# Nanobody substitutions against ribonuclease VapC

Our target is ribonuclease VapC from Comamonadaceae.

Target sequence: MILLPDSSVWIDASRGATTSATRFMADRDEQEEIATTGIIFQEVLQGIRHEAQYEVMRERMWCTLILEPRELSTYEIAAQLHRRARQKGLTIRSANDCLIAAIALEHGALLVHNDRDFLALAEIEPALLVYPGRAH

Starting nanobody, numbered sequentially along the chain: EVQLVESGGGLVQPGGSLRLSCAASGFTISSYGISWVRQAPGKGLEWIGRINSGGRANYNPSLQSLVTISRDNSKNTLYLQMNSLRAEDTATYYCARLSKGTFFGPIYWGQGTTVTVSS

In silico complex, binder last:
Amino acid sequence: MILLPDSSVWIDASRGATTSATRFMADRDEQEEIATTGIIFQEVLQGIRHEAQYEVMRERMWCTLILEPRELSTYEIAAQLHRRARQKGLTIRSANDCLIAAIALEHGALLVHNDRDFLALAEIEPALLVYPGRAH
Amino acid sequence: EVQLVESGGGLVQPGGSLRLSCAASGFTISSYGISWVRQAPGKGLEWIGRINSGGRANYNPSLQSLVTISRDNSKNTLYLQMNSLRAEDTATYYCARLSKGTFFGPIYWGQGTTVTVSS
Repeated sequence: MILLPDSSVWIDASRGATTSATRFMADRDEQEEIATTGIIFQEVLQGIRHEAQYEVMRERMWCTLILEPRELSTYEIAAQLHRRARQKGLTIRSANDCLIAAIALEHGALLVHNDRDFLALAEIEPALLVYPGRAH
Repeated sequence: EVQLVESGGGLVQPGGSLRLSCAASGFTISSYGISWVRQAPGKGLEWIGRINSGGRANYNPSLQSLVTISRDNSKNTLYLQMNSLRAEDTATYYCARLSKGTFFGPIYWGQGTTVTVSS
């Protein structure tokens, strides 16, 4: 399975913070592939102020599987997710979250997160795999 | 000790082909995802592609028609086949493996092998 950690998961793990998401990433099966996207890459790196830490993170992310939008249709899926959320009265605070979700969908990736917006997107689109999932 | 050693670089004419090798020691190559990355003189790193533990390869879309990643598990060696080489493919080519875990432990890099595409 492909694991796609969101920006906050990368940042929390780099700082040694313990969340359900960072523990999940630490406990992963060796056969599970860690991935990133251009959006997550930008969000993680732009927040790093110390040059030495920036270079370590950049090199680490370059060594992962890089998922890219396949075509313009990936962006349309993101737009439809945003529209469907709004139609159900849900506010998705970042357009980037919808695009990250669309990329995860088209690559069959498990989106590892610490953001309730991805839970809302998973309710709208059950094919979107997220961790943590919705509490029962 | 985990080691990655690239070889097979050299001078090649435009339009030519070249196969690079990445010999691994200290680990079983089929147990990890391994990436090919290159750096042209004076430029940043460019991701070429990655082969996962199951043997599936994914590529930088801009290079996908020009490169193929394969491995020989009996030799514990990864390969990068490059075709239709151009001057902009002049770079140092590295293979790299992450340590187990996302952010803990070192990234294992090879020392690189240099490819020069020139008439």

Every structure and outcome here is a model's prediction, plausible but untested by experiment.

## 1. G101W+T102L

We begin in the nanobody's CDR3 with G101W+T102L, and predicted affinity is lower. In the starting design, G101 grazes the target's R28, while T102 makes a backbone hydrogen bond to the target's R60. With both enlarged, the model cannot place the nanobody reliably. The loop may lack room for the bulk. The starting design remains our incumbent, the best so far and the basis for the next step.

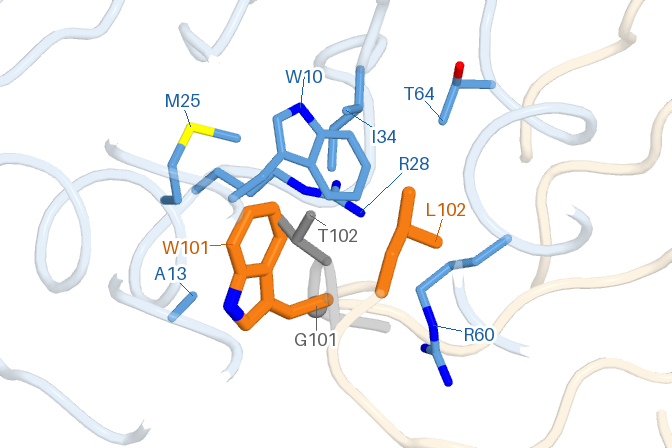
G101W+T102L near target R28 and R60, with old side chains in gray, new ones in orange and target residues in blue. Throughout, dashed lines are the polar contacts of just the one model drawn; the text follows the consensus of the predictions, so the two can differ.

## 2. Y32S+I107L

Y32S+I107L makes binding less likely, by the model. Y32, in CDR1, only brushes target E30, whereas I107, in CDR3, rests against target E59 and R60. The variant has no dependable pose, so we cannot tell which substitution is responsible.

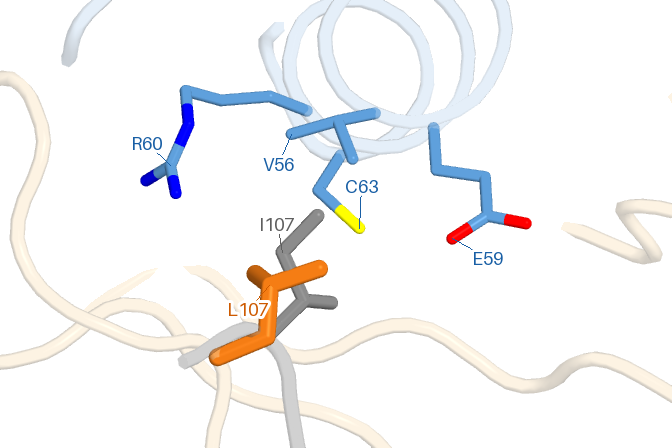
I107L beside target V56, E59, R60 and C63.

## 3. F104M

Now take F104M, in CDR3. Predicted affinity is about the same. The phenylalanine hardly reaches target A13 and R60, while methionine lies against target W10, A13, S14, M57 and R60 and makes a backbone hydrogen bond to R60. Notice that broader contact does not by itself improve the prediction. We keep the incumbent.

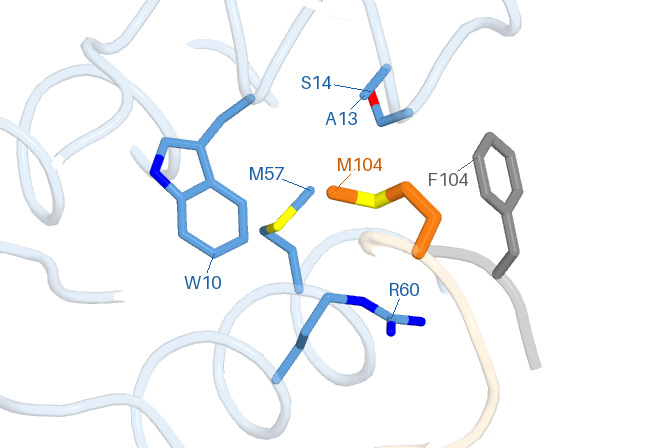
F104M among target W10, A13, S14, M57 and R60.

## 4. N58S

With N58S, in CDR2, the model finds binding less likely. N58 leans on target L65, and the serine variant cannot be positioned with confidence. Since this is a single substitution, we can reasonably infer that asparagine's reach or shape matters here.

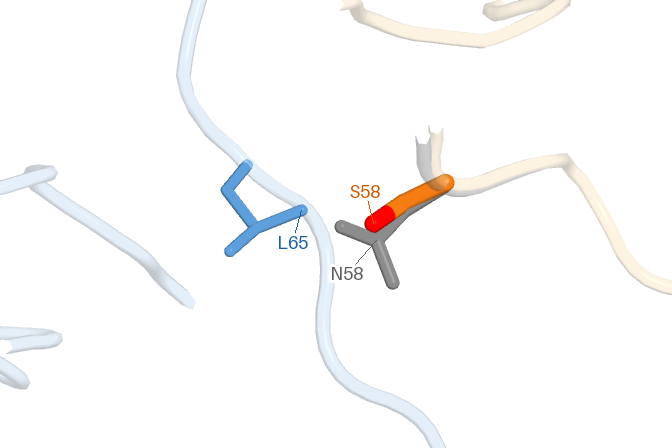
N58S near target L65, with the variant laid onto the incumbent's pose.

## 5. S31T+L98V

Predicted affinity is lower for S31T+L98V. S31, in CDR1, skims target E30, and L98, in CDR3, sits against target C63 and T64. Valine is shorter and branches closer to the backbone, so it may fall short of that surface, but there is no reliable pose in which to check.

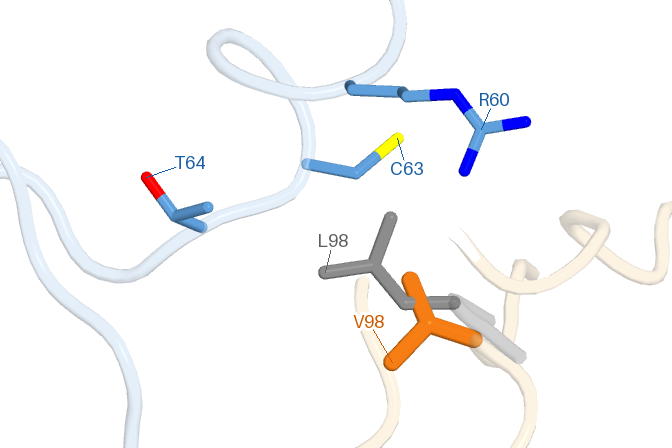
L98V beside target R60, C63 and T64.

## 6. N58I+K100N

Next comes N58I+K100N, which is less likely to bind, by the model. In the incumbent, N58 meets target L65, and K100 in CDR3 forms a salt bridge with target E30. The variant's placement is uncertain. Neutral asparagine cannot supply that charge pair, although the change at 58 could contribute too.

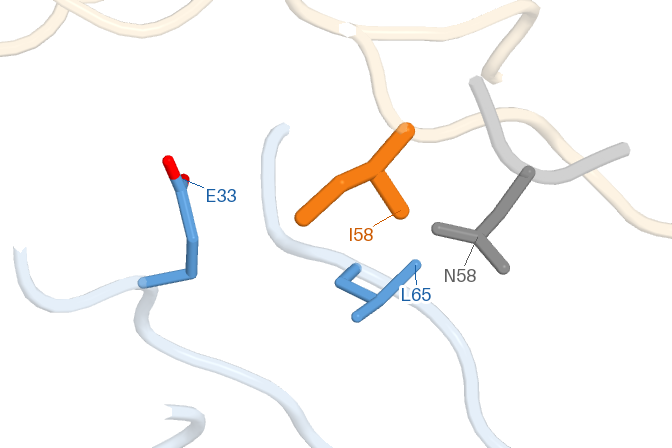
N58I near target E33 and L65.

## 7. T102S

T102S removes just a methyl group, and predicted affinity is lower. T102 makes a backbone hydrogen bond to target R60, which serine should also allow, yet the model no longer settles on a pose. The contacts do not explain this result.

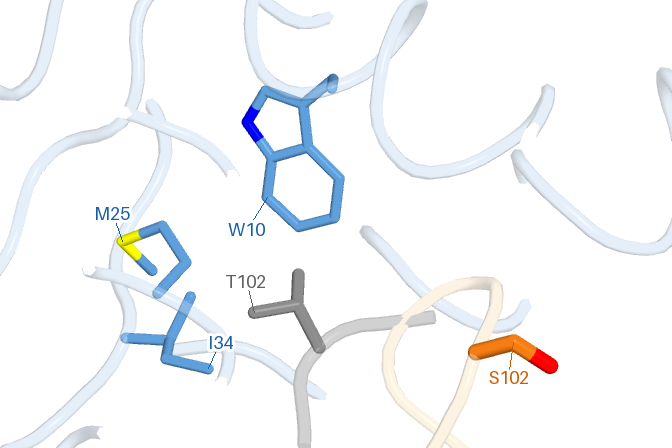
T102S superimposed on the incumbent's pose, near target W10, M25 and I34.

## 8. S53Y+I107Y

The model rates S53Y+I107Y less likely to bind. S53, in CDR2, has only a glancing contact with target Q31, and I107 lies on target E59 and R60. No trustworthy arrangement emerges with the tyrosines. A ring at 107 might crowd that target helix, but this pair cannot establish it.

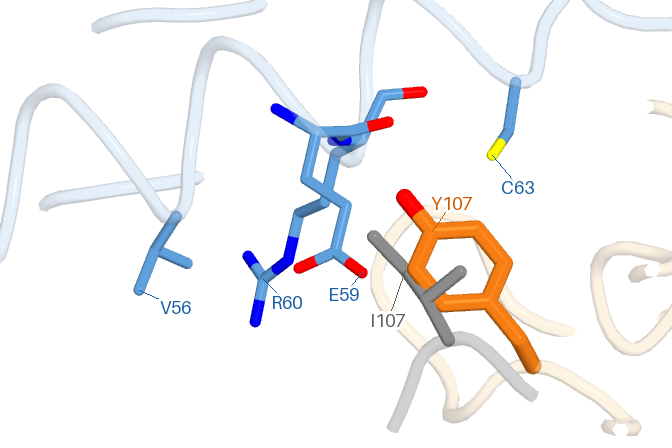
I107Y beside target V56, E59, R60 and C63.

## 9. S53T+K100R

What about S53T+K100R? Predicted affinity is lower. S53 sits at the fringe by target Q31, and K100 pairs with target E30. Arginine preserves the positive charge, yet the variant has no clear pose. Perhaps lysine's geometry matters, or perhaps the branched threonine is poorly tolerated.

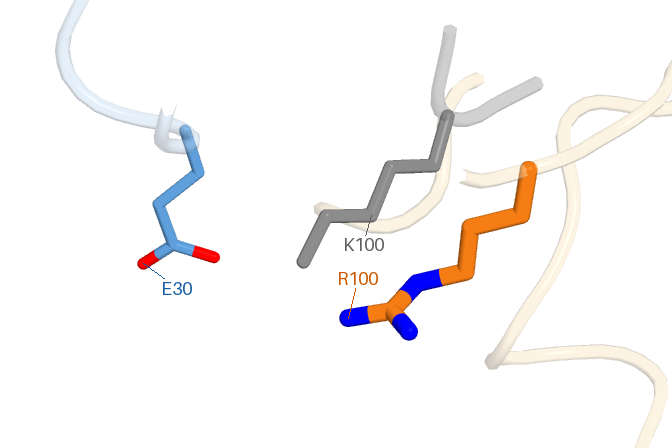
K100R near target E30.

## 10. I107A

With I107A, predicted affinity is much higher. Isoleucine presses on target E59 and R60, while alanine keeps only the E59 contact. Now look elsewhere on the nanobody: S35 in CDR1 gains packing against target C63, framework L45 reaches target R58, and framework W109 adds a hydrogen bond to the backbone of target E59.

A likely reading is that isoleucine holds the target helix away, and a smaller side chain lets the surrounding surfaces close together. This variant becomes the incumbent.

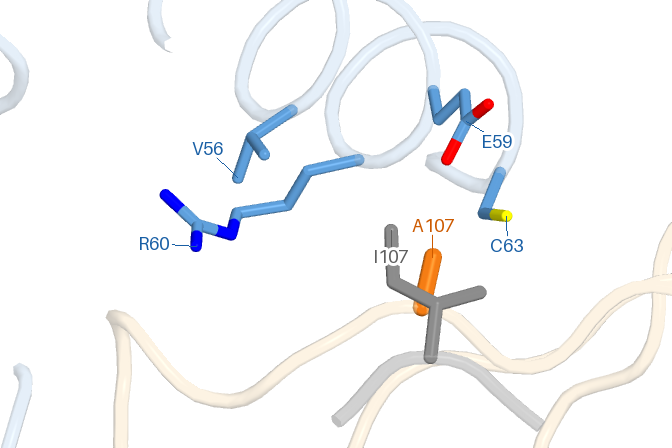
I107A beside target V56, E59, R60 and C63.

## 11. R50N+N52R

Carrying A107 forward, we try R50N+N52R in CDR2, and the model finds binding far less likely. R50 forms a salt bridge with target E33, donates a hydrogen bond to the backbone of target C63 and rests on target L65. N50 retains only the L65 contact. R52 touches target E33, as N52 does, and also reaches target I2, but makes no replacement salt bridge. It seems the arginine's position matters as well as its charge.

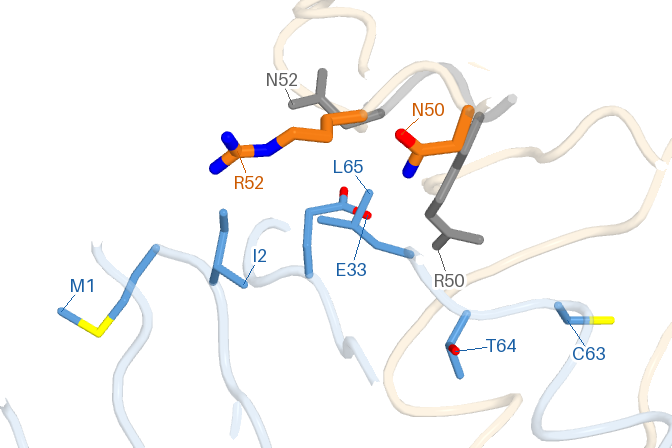
R50N+N52R near target I2, E33, C63 and L65.

## 12. A96R+F103Y

A96R+F103Y, both in CDR3, gives much lower predicted affinity. A96 scarcely meets target C63, while F103 nestles among target P5, V9, W10, A13, M25 and I34. The model cannot dock the variant convincingly. Burying a hydroxyl in that hydrophobic pocket could be costly, as could fitting a long, charged arginine into alanine's space.

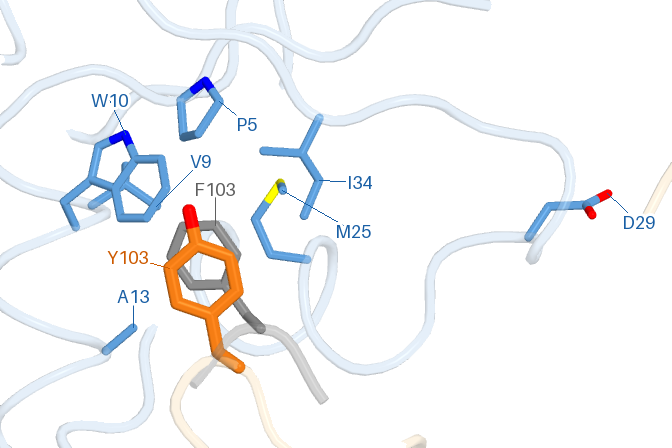
F103Y among target P5, V9, W10, A13, M25 and I34.

## 13. L98Q+F103W

For L98Q+F103W, binding is less likely, by the model. W103 contacts the same pocket residues as F103. L98 fits against target R60 and C63, whereas Q98 only grazes target C63 and T64. The nanobody's F104 gains contact with target M57, but its S35 and L45 lose their packing on target C63 and R58. Either the polar glutamine or the larger ring may shift how the nanobody sits.

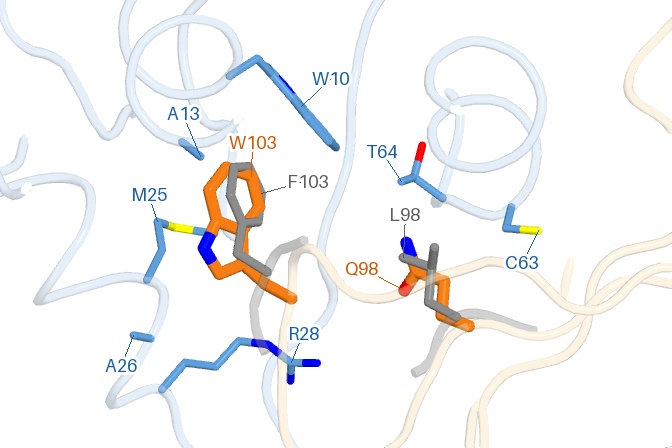
L98Q+F103W near target W10, A13, M25, C63 and T64.

## 14. G105E

G105E, in CDR3, lowers predicted affinity. The backbone hydrogen bond from 105 to target R60 survives, but the glutamate gains no salt bridge with that arginine, and the nanobody's F103 loses contact with target V9. Glycine may permit a loop shape that seats F103 more fully.

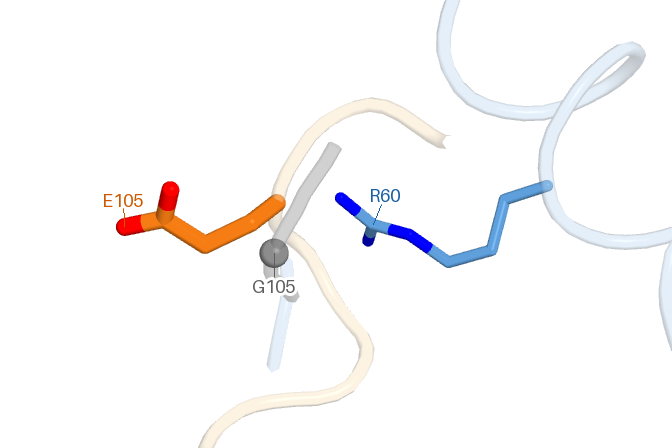
G105E beside target R60.

## 15. F104Q+A107R

By the model, F104Q+A107R is far less likely to bind. In the incumbent, F104 touches target A13 and makes a backbone hydrogen bond to target R60, while A107 meets target E59. The variant's position is unresolved. Arginine could in principle pair with E59, but its bulk may bring back the crowding we inferred at 107. Making 104 polar may also cost something.

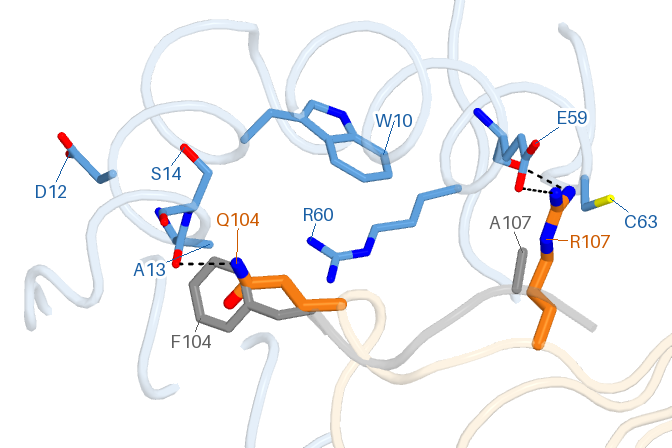
F104Q+A107R near target W10, A13, E59 and R60.

## 16. R50H+L98D

We turn to R50H+L98D, where predicted affinity is much lower. R50 engages target E33, C63 and L65, and L98 covers target R60 and C63. With no credible pose for the variant, we have only chemistry to go on. Histidine is shorter than arginine and mostly neutral, while aspartate puts a charge where a hydrophobic side chain sits. Either could explain the drop.

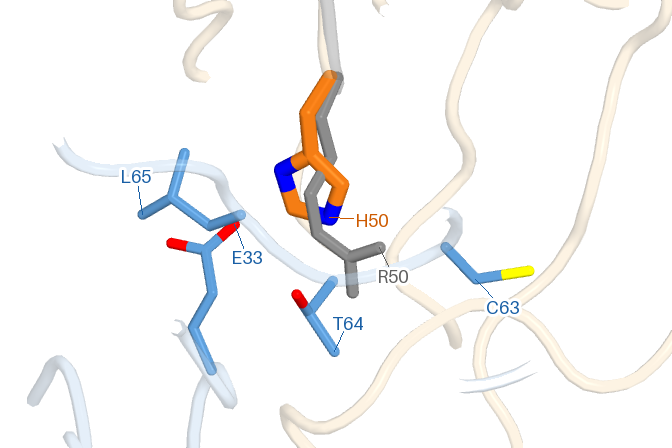
R50H overlaid on the incumbent's pose, near target E33, C63, T64 and L65.

## 17. F104M+P106A

For F104M+P106A, predicted affinity is higher. Methionine keeps the backbone hydrogen bond to target R60 and extends the packing from target A13 to W10, S14, M57 and R60 as well. Neither proline nor alanine at CDR3 position 106 has a lasting target contact, and the nanobody's S35 loses its packing on target C63.

Recall that F104M alone makes little difference when 107 is isoleucine. Removing proline may let the loop relax, or A107 may make methionine's contacts more useful, and we cannot separate these ideas. The pair joins I107A in the new incumbent.

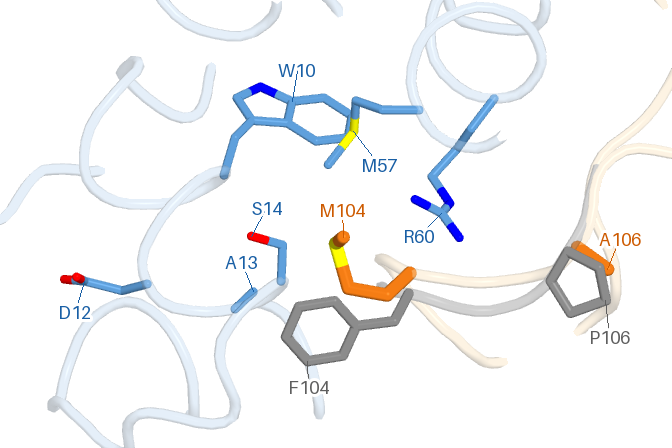
F104M+P106A with target W10, A13, S14, M57 and R60.

## 18. N52Y+G101F

N52Y+G101F leaves the nanobody far less likely to bind, by the model. Position 52 still rests on target E33, and 101 still only brushes target A26, so the rings find no new partners. Meanwhile, framework W47 loses its hydrogen bond to the backbone of target T64. That suggests a shifted fit, though it hardly explains so large a drop. The incumbent stays.

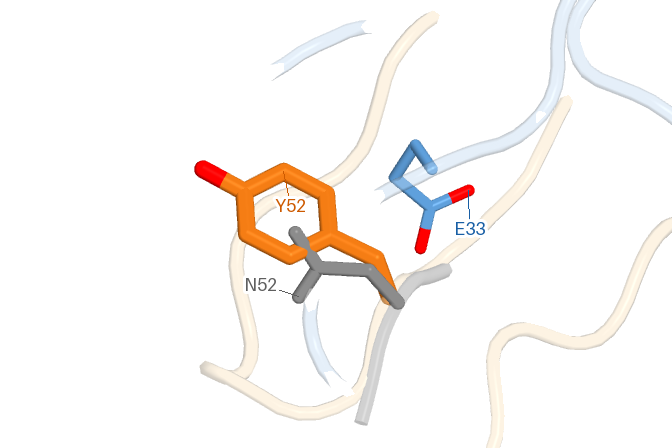
N52Y beside target E33.

## What VapC wants from a binder

Our best design carries F104M+P106A+I107A, and its predicted affinity is much higher than that of the starting nanobody.

Final sequence: EVQLVESGGGLVQPGGSLRLSCAASGFTISSYGISWVRQAPGKGLEWIGRINSGGRANYNPSLQSLVTISRDNSKNTLYLQMNSLRAEDTATYYCARLSKGTFMGAAYWGQGTTVTVSS

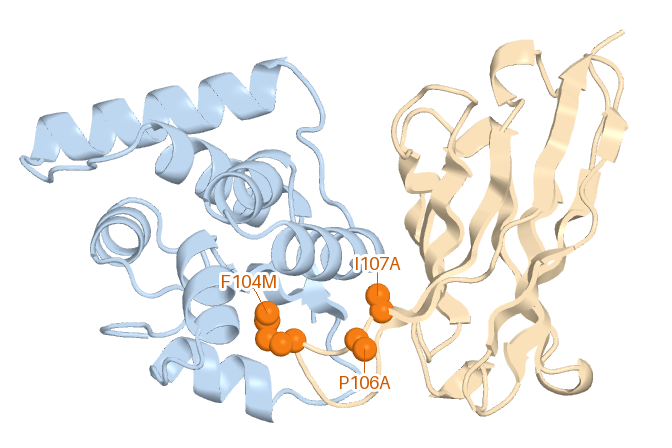
The final complex, with the target in pale blue, the nanobody in pale orange and the side chains of F104M+P106A+I107A as orange spheres.

So what do the predictions favor? The clearest preference is a small side chain at nanobody position 107, facing target E59. Nearby, they favor hydrophobic packing: F103 in the pocket around target W10, M25 and I34, L98 against target R60 and C63, and a flexible M104, accompanied by A106, between the target helices bearing A13 and M57. M104 and G105 also make backbone hydrogen bonds to target R60.

Around this core, the favored design pairs its R50 with target E33 and its K100 with target E30. Its N58 rests on target L65, while its framework residues L45, W47 and W109, which no step varies, cover the surface around target W62.

The predictions argue against serine at nanobody positions 58 or 102 and glutamate at 105. With less certainty, because these substitutions come in pairs, they also discourage bulk at 52, 96, 101 or 107, polar side chains at 98, a larger ring at 103, and replacing R50 or K100.